# Fitting a minibinder to a BON domain protein

The binder covered a helix, the following loop and the start of a strand on a BON domain-containing protein from the Rhizobium/Agrobacterium group. This surface ran from a cluster of glutamates, across a patch of alanine and valine, to a stretch of accessible backbone.

Target sequence: MVFKPARNHGEAPQVTKENPPMEQLEETVAAKLAVSEGLDASAINVTSLGEELCLTGTVNSEEEVDRAVDVALSVPGVAKVSVDLGIVRRSLH

Starting binder, 86 residues: MESPEDFVAEVINLALQGNEKEAREKLEEAAEDPEFAEKVLKKMETVYEKLSKASKDEKSPKARVKEKVENLLEIFENILEEKAKS

Folding the sequences together gives this model.
């Protein structure tokens, strides 16, 4: 399959320089979470508000909360991480 | 030098940035080492499976990552096939 560049008007001289926008960082963090061993990121949502990255949703343990935060902070360009993760337990009783 | 996890994350990130040519070049580099290539392929398959189970979030960053991983899997499998044929 041959790579052919798509021609898009509007991408003029203002191309992403060095750092991606926050939406790109959301995707990068989501990708890094998804590849992490020992972390089930399928129920984690990554969003951004201003310069802050928010992790919401659920994980399987308190250790996974810490791991998710560490992964998010390891991504270049992420300065702050807010955590609102619940823990899914087998039983509430 | 890179772990399979870090490698896969970087390739996905390149694809997300629109740098698909560079992502393919990195996959070609991984294909030079059959043991590493196997780990990378297995990791990408695992990631795709996990994201597919969460596919109800159509507009989330996870949905975009899933699309990129699917495409990267096709590219990598094609590269590995071509290397096996020499």
């Amino acid at each position: 399959m041959v790579f052919k560049p798509a021609r898009n008007h509007g991408e003029a001289p203002q191309v992403t320089k060095e750092n991606p926008p926050m939406e790109q960082l959301e995707e990068t963090v989501a990708a890094k979470l998804a590849v992490s061993e020992g972390l089930d990121a399928s129920a984690i949502n990554v969003t951004s508000l201003g310069e802050e990255l928010c992790l919401t949703g659920t994980v399987n343990s308190e250790e996974e909360v810490d791991r998710a935060v560490d992964v998010a902070l390891s991504v270049p360009g992420v300065a702050k991480v807010s955590v609102d993760l619940g823990i899914v337990r087998r039983s509430l009783h | 030098m890179e772990s399979p996890e870090d490698f896969v994350a970087e390739v996905i990130n390149l694809a997300l940035q629109g740098n698909e040519k560079e992502a393919r070049e990195k996959l070609e580099e991984a294909a030079e080492d059959p043991e590493f290539a196997e780990k990378v392929l297995k990791k990408m398959e695992t990631v795709y499976e996990k994201l597919s189970k969460a596919s109800k979030d159509e507009k989330s960053p996870k949905a975009r990552v899933k699309e990129k991983v699917e495409n990267l899997l096709e590219i990598f499998e094609n590269i590995l096939e071509e290397k096996a044929k020499s």

All structures and effects described here were computed, and none was confirmed by experiment.

The binder's first and third helices met around target Ala31, Ala34 and Val35, while its fourth reached target Glu26, Glu27 and Ile44. Each mutant of the binder was made from the best design so far and compared with it.

## The rim of the interface

N13L/Q17N/A37G left predicted binding essentially unchanged. Binder Asn13, in the first helix, had hydrogen-bonded to target Thr28, and leucine packed against that residue instead. Binder position 17 lost a glancing contact with target Gln24, and position 37 had no lasting partner either way.

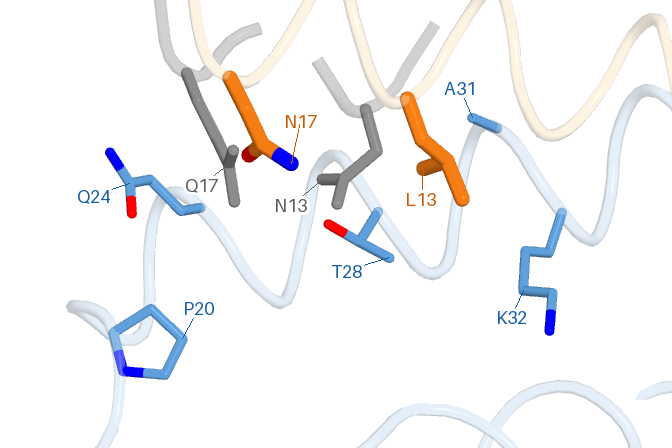
N13L and Q17N near target Gln24 and Thr28, with old side chains in gray, new ones in orange and target residues in blue. Dashes in these pictures mark polar contacts in a single prediction; only those that persist from model to model count as bonds in the text.

K56H made no appreciable difference to predicted affinity. Neither lysine nor histidine in this binder loop kept hold of the target.

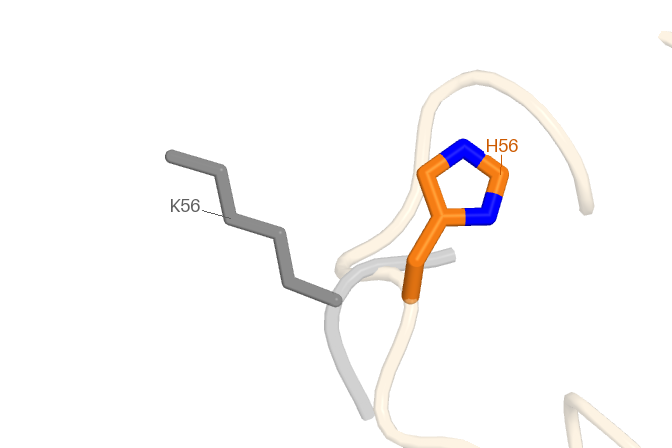
K56H, with the old binder laid onto the new pose and no target residue near enough to draw.

Predicted binding also held steady with E20N. The mutation removed a charge from the binder's second helix, at a position without a steady target contact. The starting design remained the best so far.

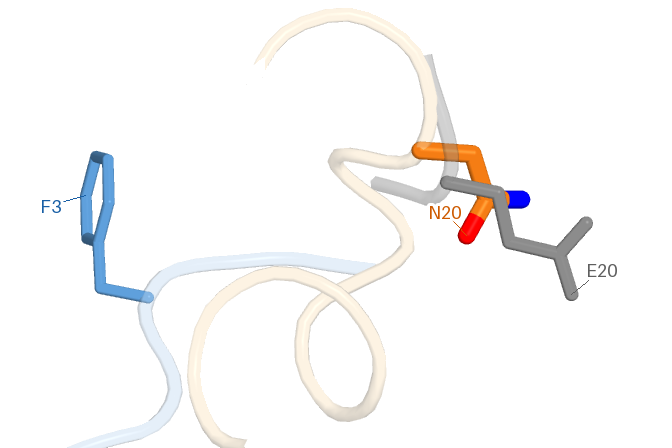
E20N, shown with target Phe3.

## Along the target helix and loop

A9L/K50L was a better predicted binder and became the best design so far. In the binder's first helix, Ala9 had touched target Lys32, and the longer leucine reached Ala31 too, while binder Ile12 lost its contact there. In the third helix, Lys50 had only grazed target Ser42, whereas leucine lay against Ala34, Ala41 and Ser42. Alanines leave room for a larger nonpolar partner, so fuller packing plausibly helped, though neither mutation was tested alone.

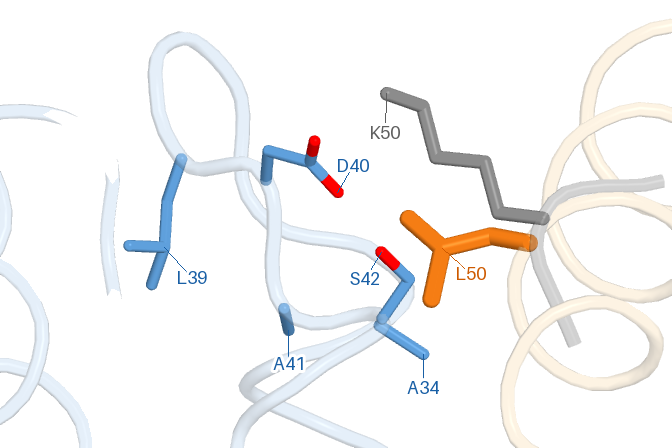
K50L beside target Ala34, Ala41 and Ser42.

With L16A, predicted affinity stayed about the same. Alanine in the binder's first helix still touched target Glu27, suggesting that leucine's bulk added little.

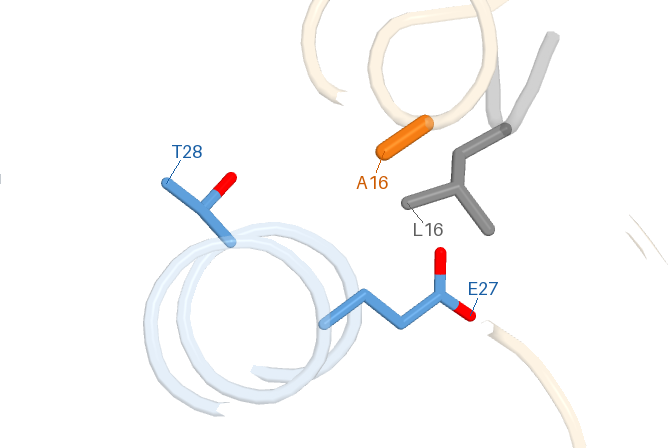
L16A next to target Glu27 and Thr28.

L16T/L50F/K53Y likewise had no clear effect on predicted binding. Binder Thr16 kept the contact with target Glu27 and added a backbone hydrogen bond to Asn19. Binder Phe50 retained only target Ala34 of leucine's partners, and Tyr53 rested on target Ser42 as lysine had. The aromatic rings were accommodated, but the combination brought no gain.

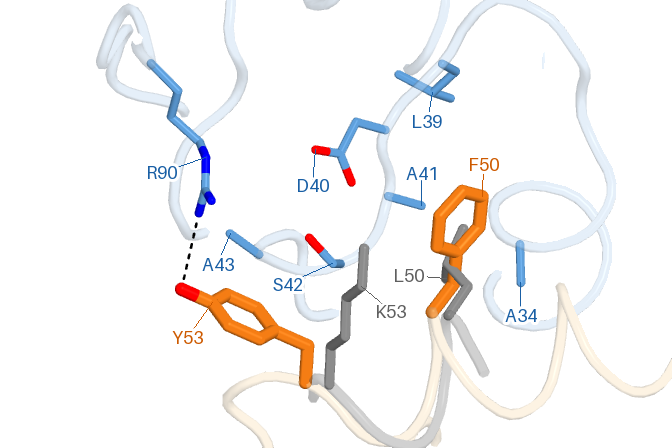
L50F and K53Y near target Ala34 and the loop from Leu39 to Ala43.

## The two ends of the site

Predicted binding was far weaker for A54L/P61V/R64N. In the binder's fourth helix, Pro61 had sat against target Glu26 and Glu27, and Arg64 had formed a salt bridge with Glu27. Binder Ala54 had just brushed target Ser42. The mutant could not be placed reliably, so its contacts are unknown. Asparagine cannot replace arginine's charge, and losing proline may have altered the helix, but no single cause can be assigned.

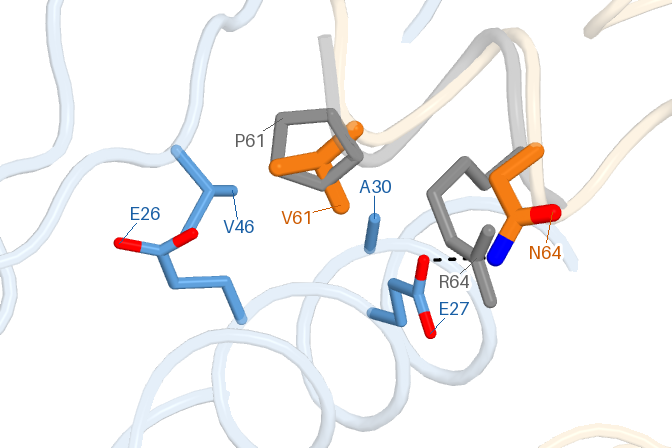
P61V and R64N with target Glu26, Glu27, Ala30 and Val46.

E5Q, at the other end of the site, left predicted affinity where it was. Binder Glu5 had been near the like charge of target Glu37, and neutral glutamine packed against target Val35. That apparent repulsion probably cost little.

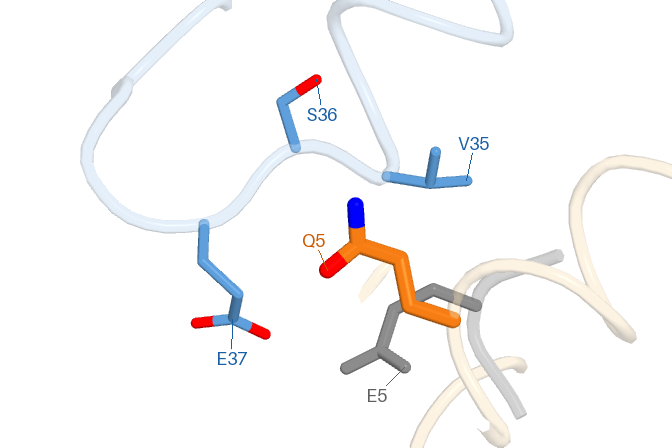
E5Q beside target Val35, Ser36 and Glu37.

L9F/K43Y/P61R was a much poorer predicted binder. Binder Leu9 had covered target Ala31 and Lys32, and Pro61 had met the target glutamates. Lys43, in the third helix, had packed on target Val35, hydrogen-bonded to its backbone and paired with Glu37. No trustworthy complex emerged for the mutant. Tyrosine could not have kept the salt bridge, and the larger residues at 9 and 61 may have crowded the interface, but these possibilities were not separated.

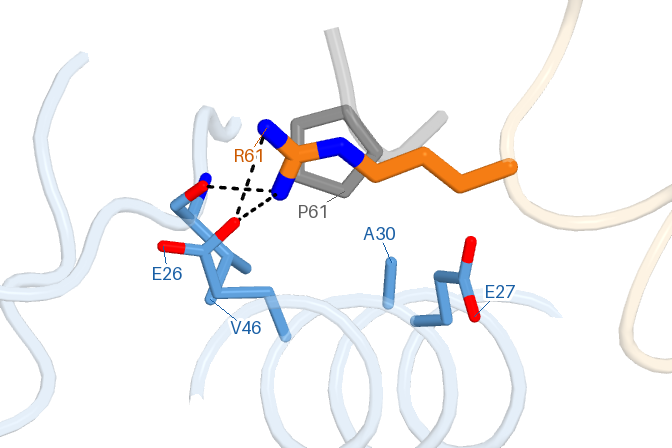
P61R near target Glu26, Glu27, Ala30 and Val46.

## Around the start of the target strand

A54E neither improved nor reduced predicted binding. Glutamate on the binder's third helix only skimmed target Ser42 and Asn45, apparently finding no useful partner for its charge.

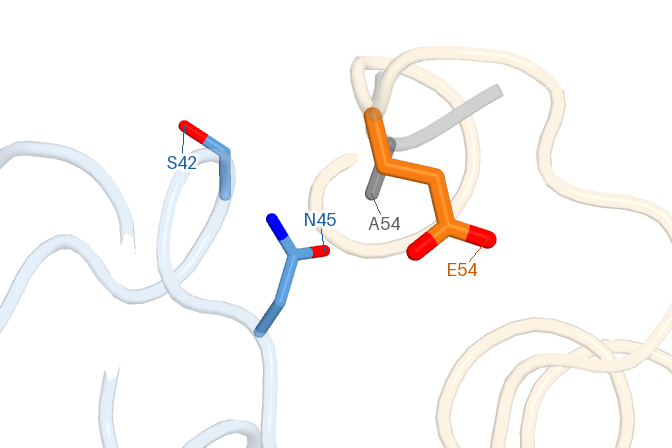
A54E next to target Ser42 and Asn45.

Predicted affinity increased with K62M, which was carried forward into the best design so far. Lys62, in the binder's fourth helix, had hydrogen-bonded to the backbone of target Ala41, Ser42 and Ile44. Methionine gave up those bonds and packed on target Ala30, while binder Arg64 gained a salt bridge with target Glu26. Taking a charged group out of water is costly even when it finds hydrogen bonds, so a flexible nonpolar chain may have suited this recess better.

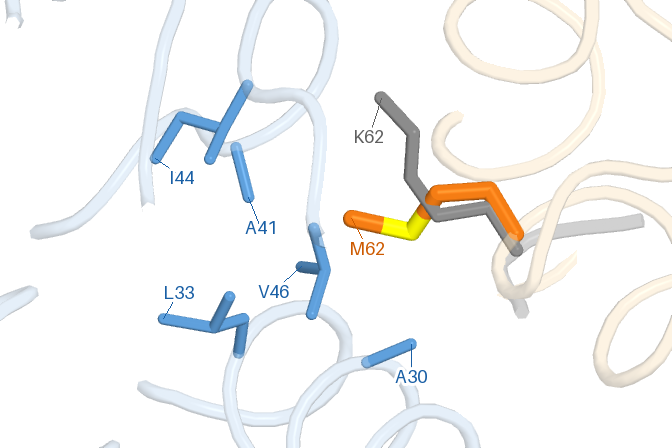
K62M among target Ala30, Leu33, Ala41, Ile44 and Val46, with the old binder laid onto the new pose.

## Side chains flanking the center

N13L, now on its own, left predicted binding unchanged. Binder Asn13 had made only faint contact with target Thr28 in this design, and leucine's closer packing brought no evident benefit.

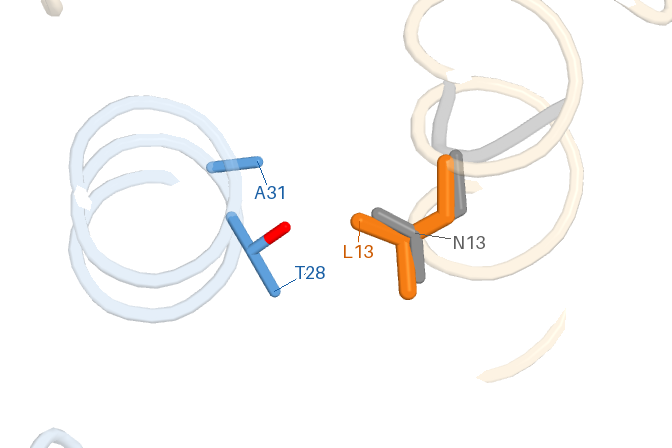
N13L with target Thr28 and Ala31.

E5R was an equally good predicted binder. Arginine kept the contact with target Val35 and removed the like charge near Glu37, but lost a hydrogen bond to that residue's backbone and formed no salt bridge. The mutation was not kept.

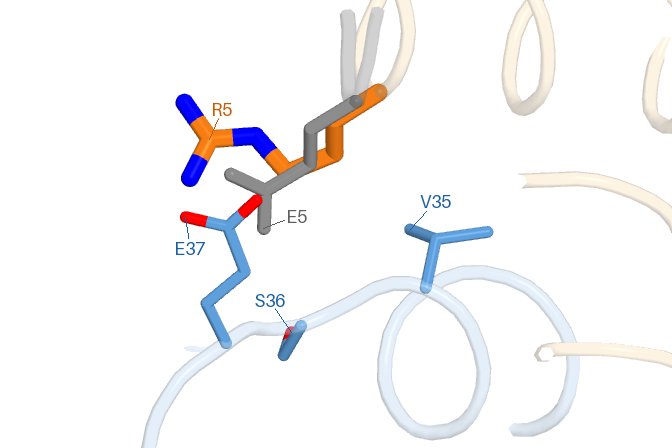
E5R beside target Val35, Ser36 and Glu37.

Predicted affinity was also indifferent to K53Q. Glutamine lay on target Ser42 as lysine had, so this contact did not seem to need a charge.

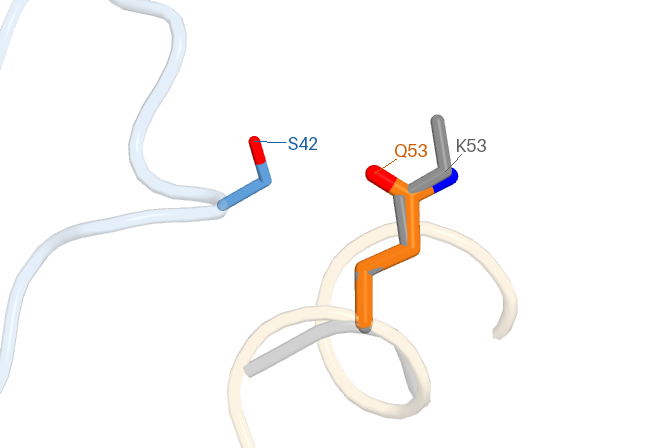
K53Q against target Ser42, with the old binder laid onto the new pose.

## The alanine-rich center and its neighbors

L9I/L50E/P61L reduced predicted binding. Binder Ile9 kept target Lys32 and Val35 but no longer reached Ala31. Binder Glu50 lost leucine's packing on target Ala34 and Ala41 and scarcely met Ser42. Binder Leu61 touched target Glu26, Glu27 and Ala30 rather than Glu26 and Val46, while Arg64 lost its salt bridge to target Glu26. A carboxylate is a poor match for alanines and backbone carbonyls, but any of the mutations could have contributed.

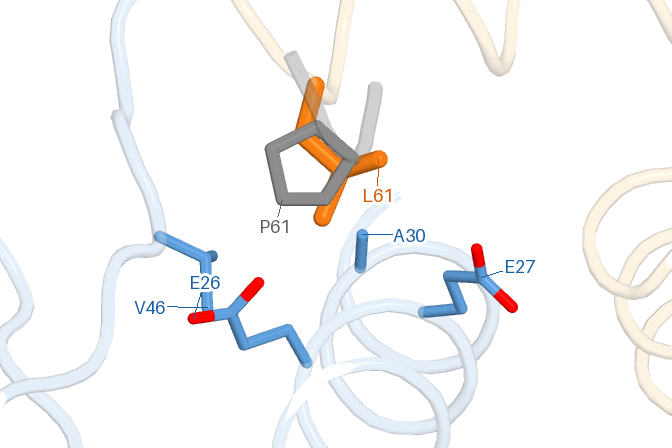
P61L with target Glu26, Glu27, Ala30 and Val46.

Predicted affinity decreased with L51W. Leucine in the binder's third helix had packed on target Ala34. Tryptophan kept that contact, reached Ser42 and hydrogen-bonded to the backbone of Ala41, yet binder Lys53 and Ala54 both lost touch with target Ser42. The large ring may have pushed its own helix away from the loop, outweighing its added contacts.

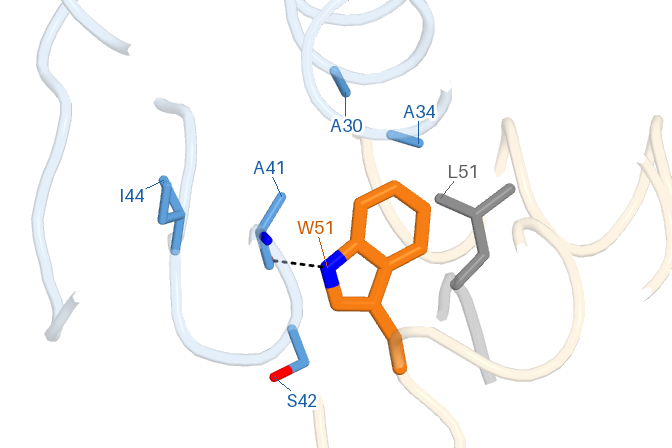
L51W among target Ala30, Ala34, Ala41, Ser42 and Ile44.

E5R/T46R/L50Q gave stronger predicted binding and became the best design so far. Binder Arg5 packed on target Val35, and position 46 had no steady partner before or after. Binder Gln50 replaced leucine's packing with hydrogen bonds to the backbone of target Ala34 and Ala41, and binder Ala54 gained a backbone-to-backbone hydrogen bond with target Ser42. Glutamine's amide can donate to carbonyls, which glutamate's carboxylate cannot. Since E5R alone had been neutral, Gln50 is a plausible contributor, but it was not isolated, and added positive charge near an acidic target may also have mattered.

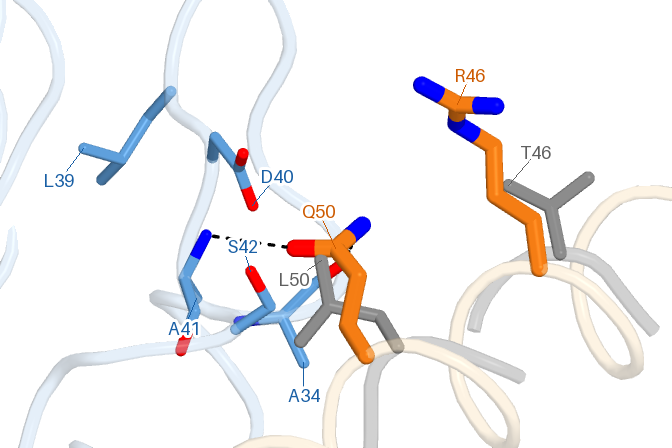
L50Q and T46R near target Ala34 and the loop from Leu39 to Ser42.

## Facing target Ser42

A54G/K56H/E58P produced no real change in predicted binding. Binder Gly54 lost alanine's packing and backbone bond with target Ser42. In the binder's loop, Lys56 had barely reached target Asn45, whereas histidine packed on Ser42 and bonded to the backbone of Ser42 and Ile44. Binder position 58 stayed out of steady contact. Gains and losses may have canceled.

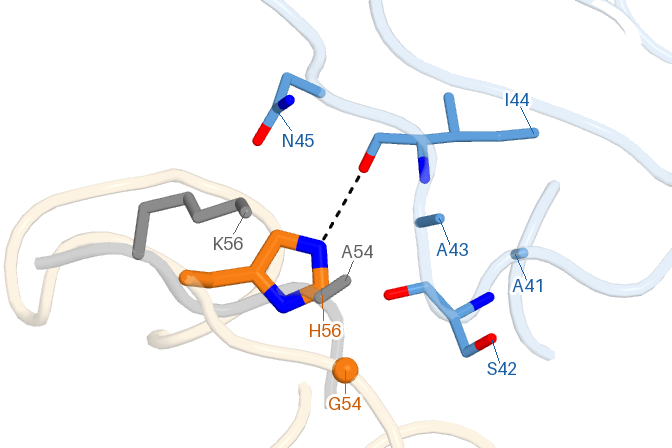
K56H and A54G along target Ala41 to Asn45.

K53H made predicted binding weaker. Histidine packed on target Ser42 just as lysine had, so the contacts do not explain the decline, especially as glutamine and tyrosine had been tolerated in earlier designs.

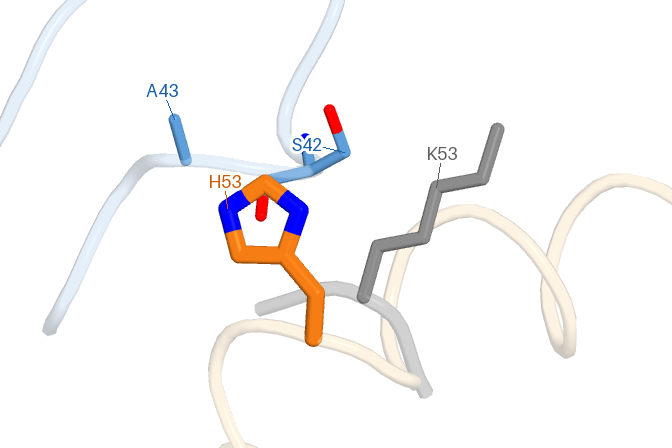
K53H next to target Ser42 and Ala43.

## The complete interface

The best design overall was the one produced by E5R/T46R/L50Q. It differed from the start by E5R/A9L/T46R/K50Q/K62M, had a confidently modelled interface and was a far better predicted binder.

Final sequence: MESPRDFVLEVINLALQGNEKEAREKLEEAAEDPEFAEKVLKKMERVYEQLSKASKDEKSPMARVKEKVENLLEIFENILEEKAKS

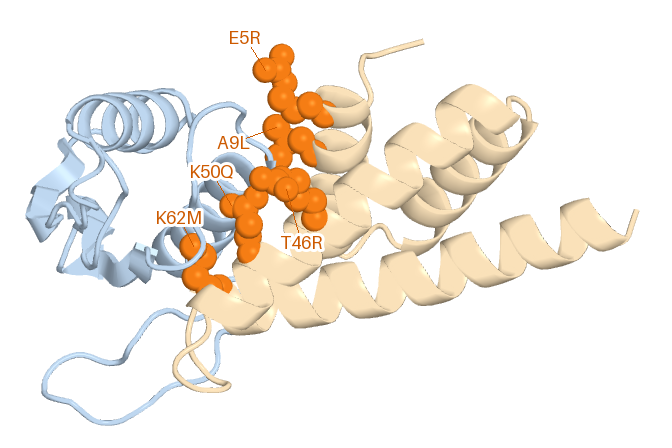
The final complex, with the target in pale blue, the binder in pale orange and side chains that differ from the start as orange spheres.

The predictions favored medium-sized nonpolar side chains over the target's Ala30, Ala31, Ala34 and Val35, supplied by binder Leu9, Val47, Leu51, Met62 and Val65. The clearest single preference was methionine over lysine at 62. At binder position 50, the best design used a neutral hydrogen-bond donor, glutamine, to meet the backbone of target Ala34 and Ala41, although leucine also served.

Positive charges flanked this center, with binder Lys43 pairing with target Glu37 and Arg64 with target Glu23, Glu26 and Glu27. The predictions favored keeping both, along with binder Pro61. Every mutant that replaced any of them fared worse, though always with other mutations present. Binder positions 5, 13, 16 and 54 tolerated substitution. Tryptophan at 51 and histidine at 53 were each disfavored on their own, and glutamate at 50 was suspect.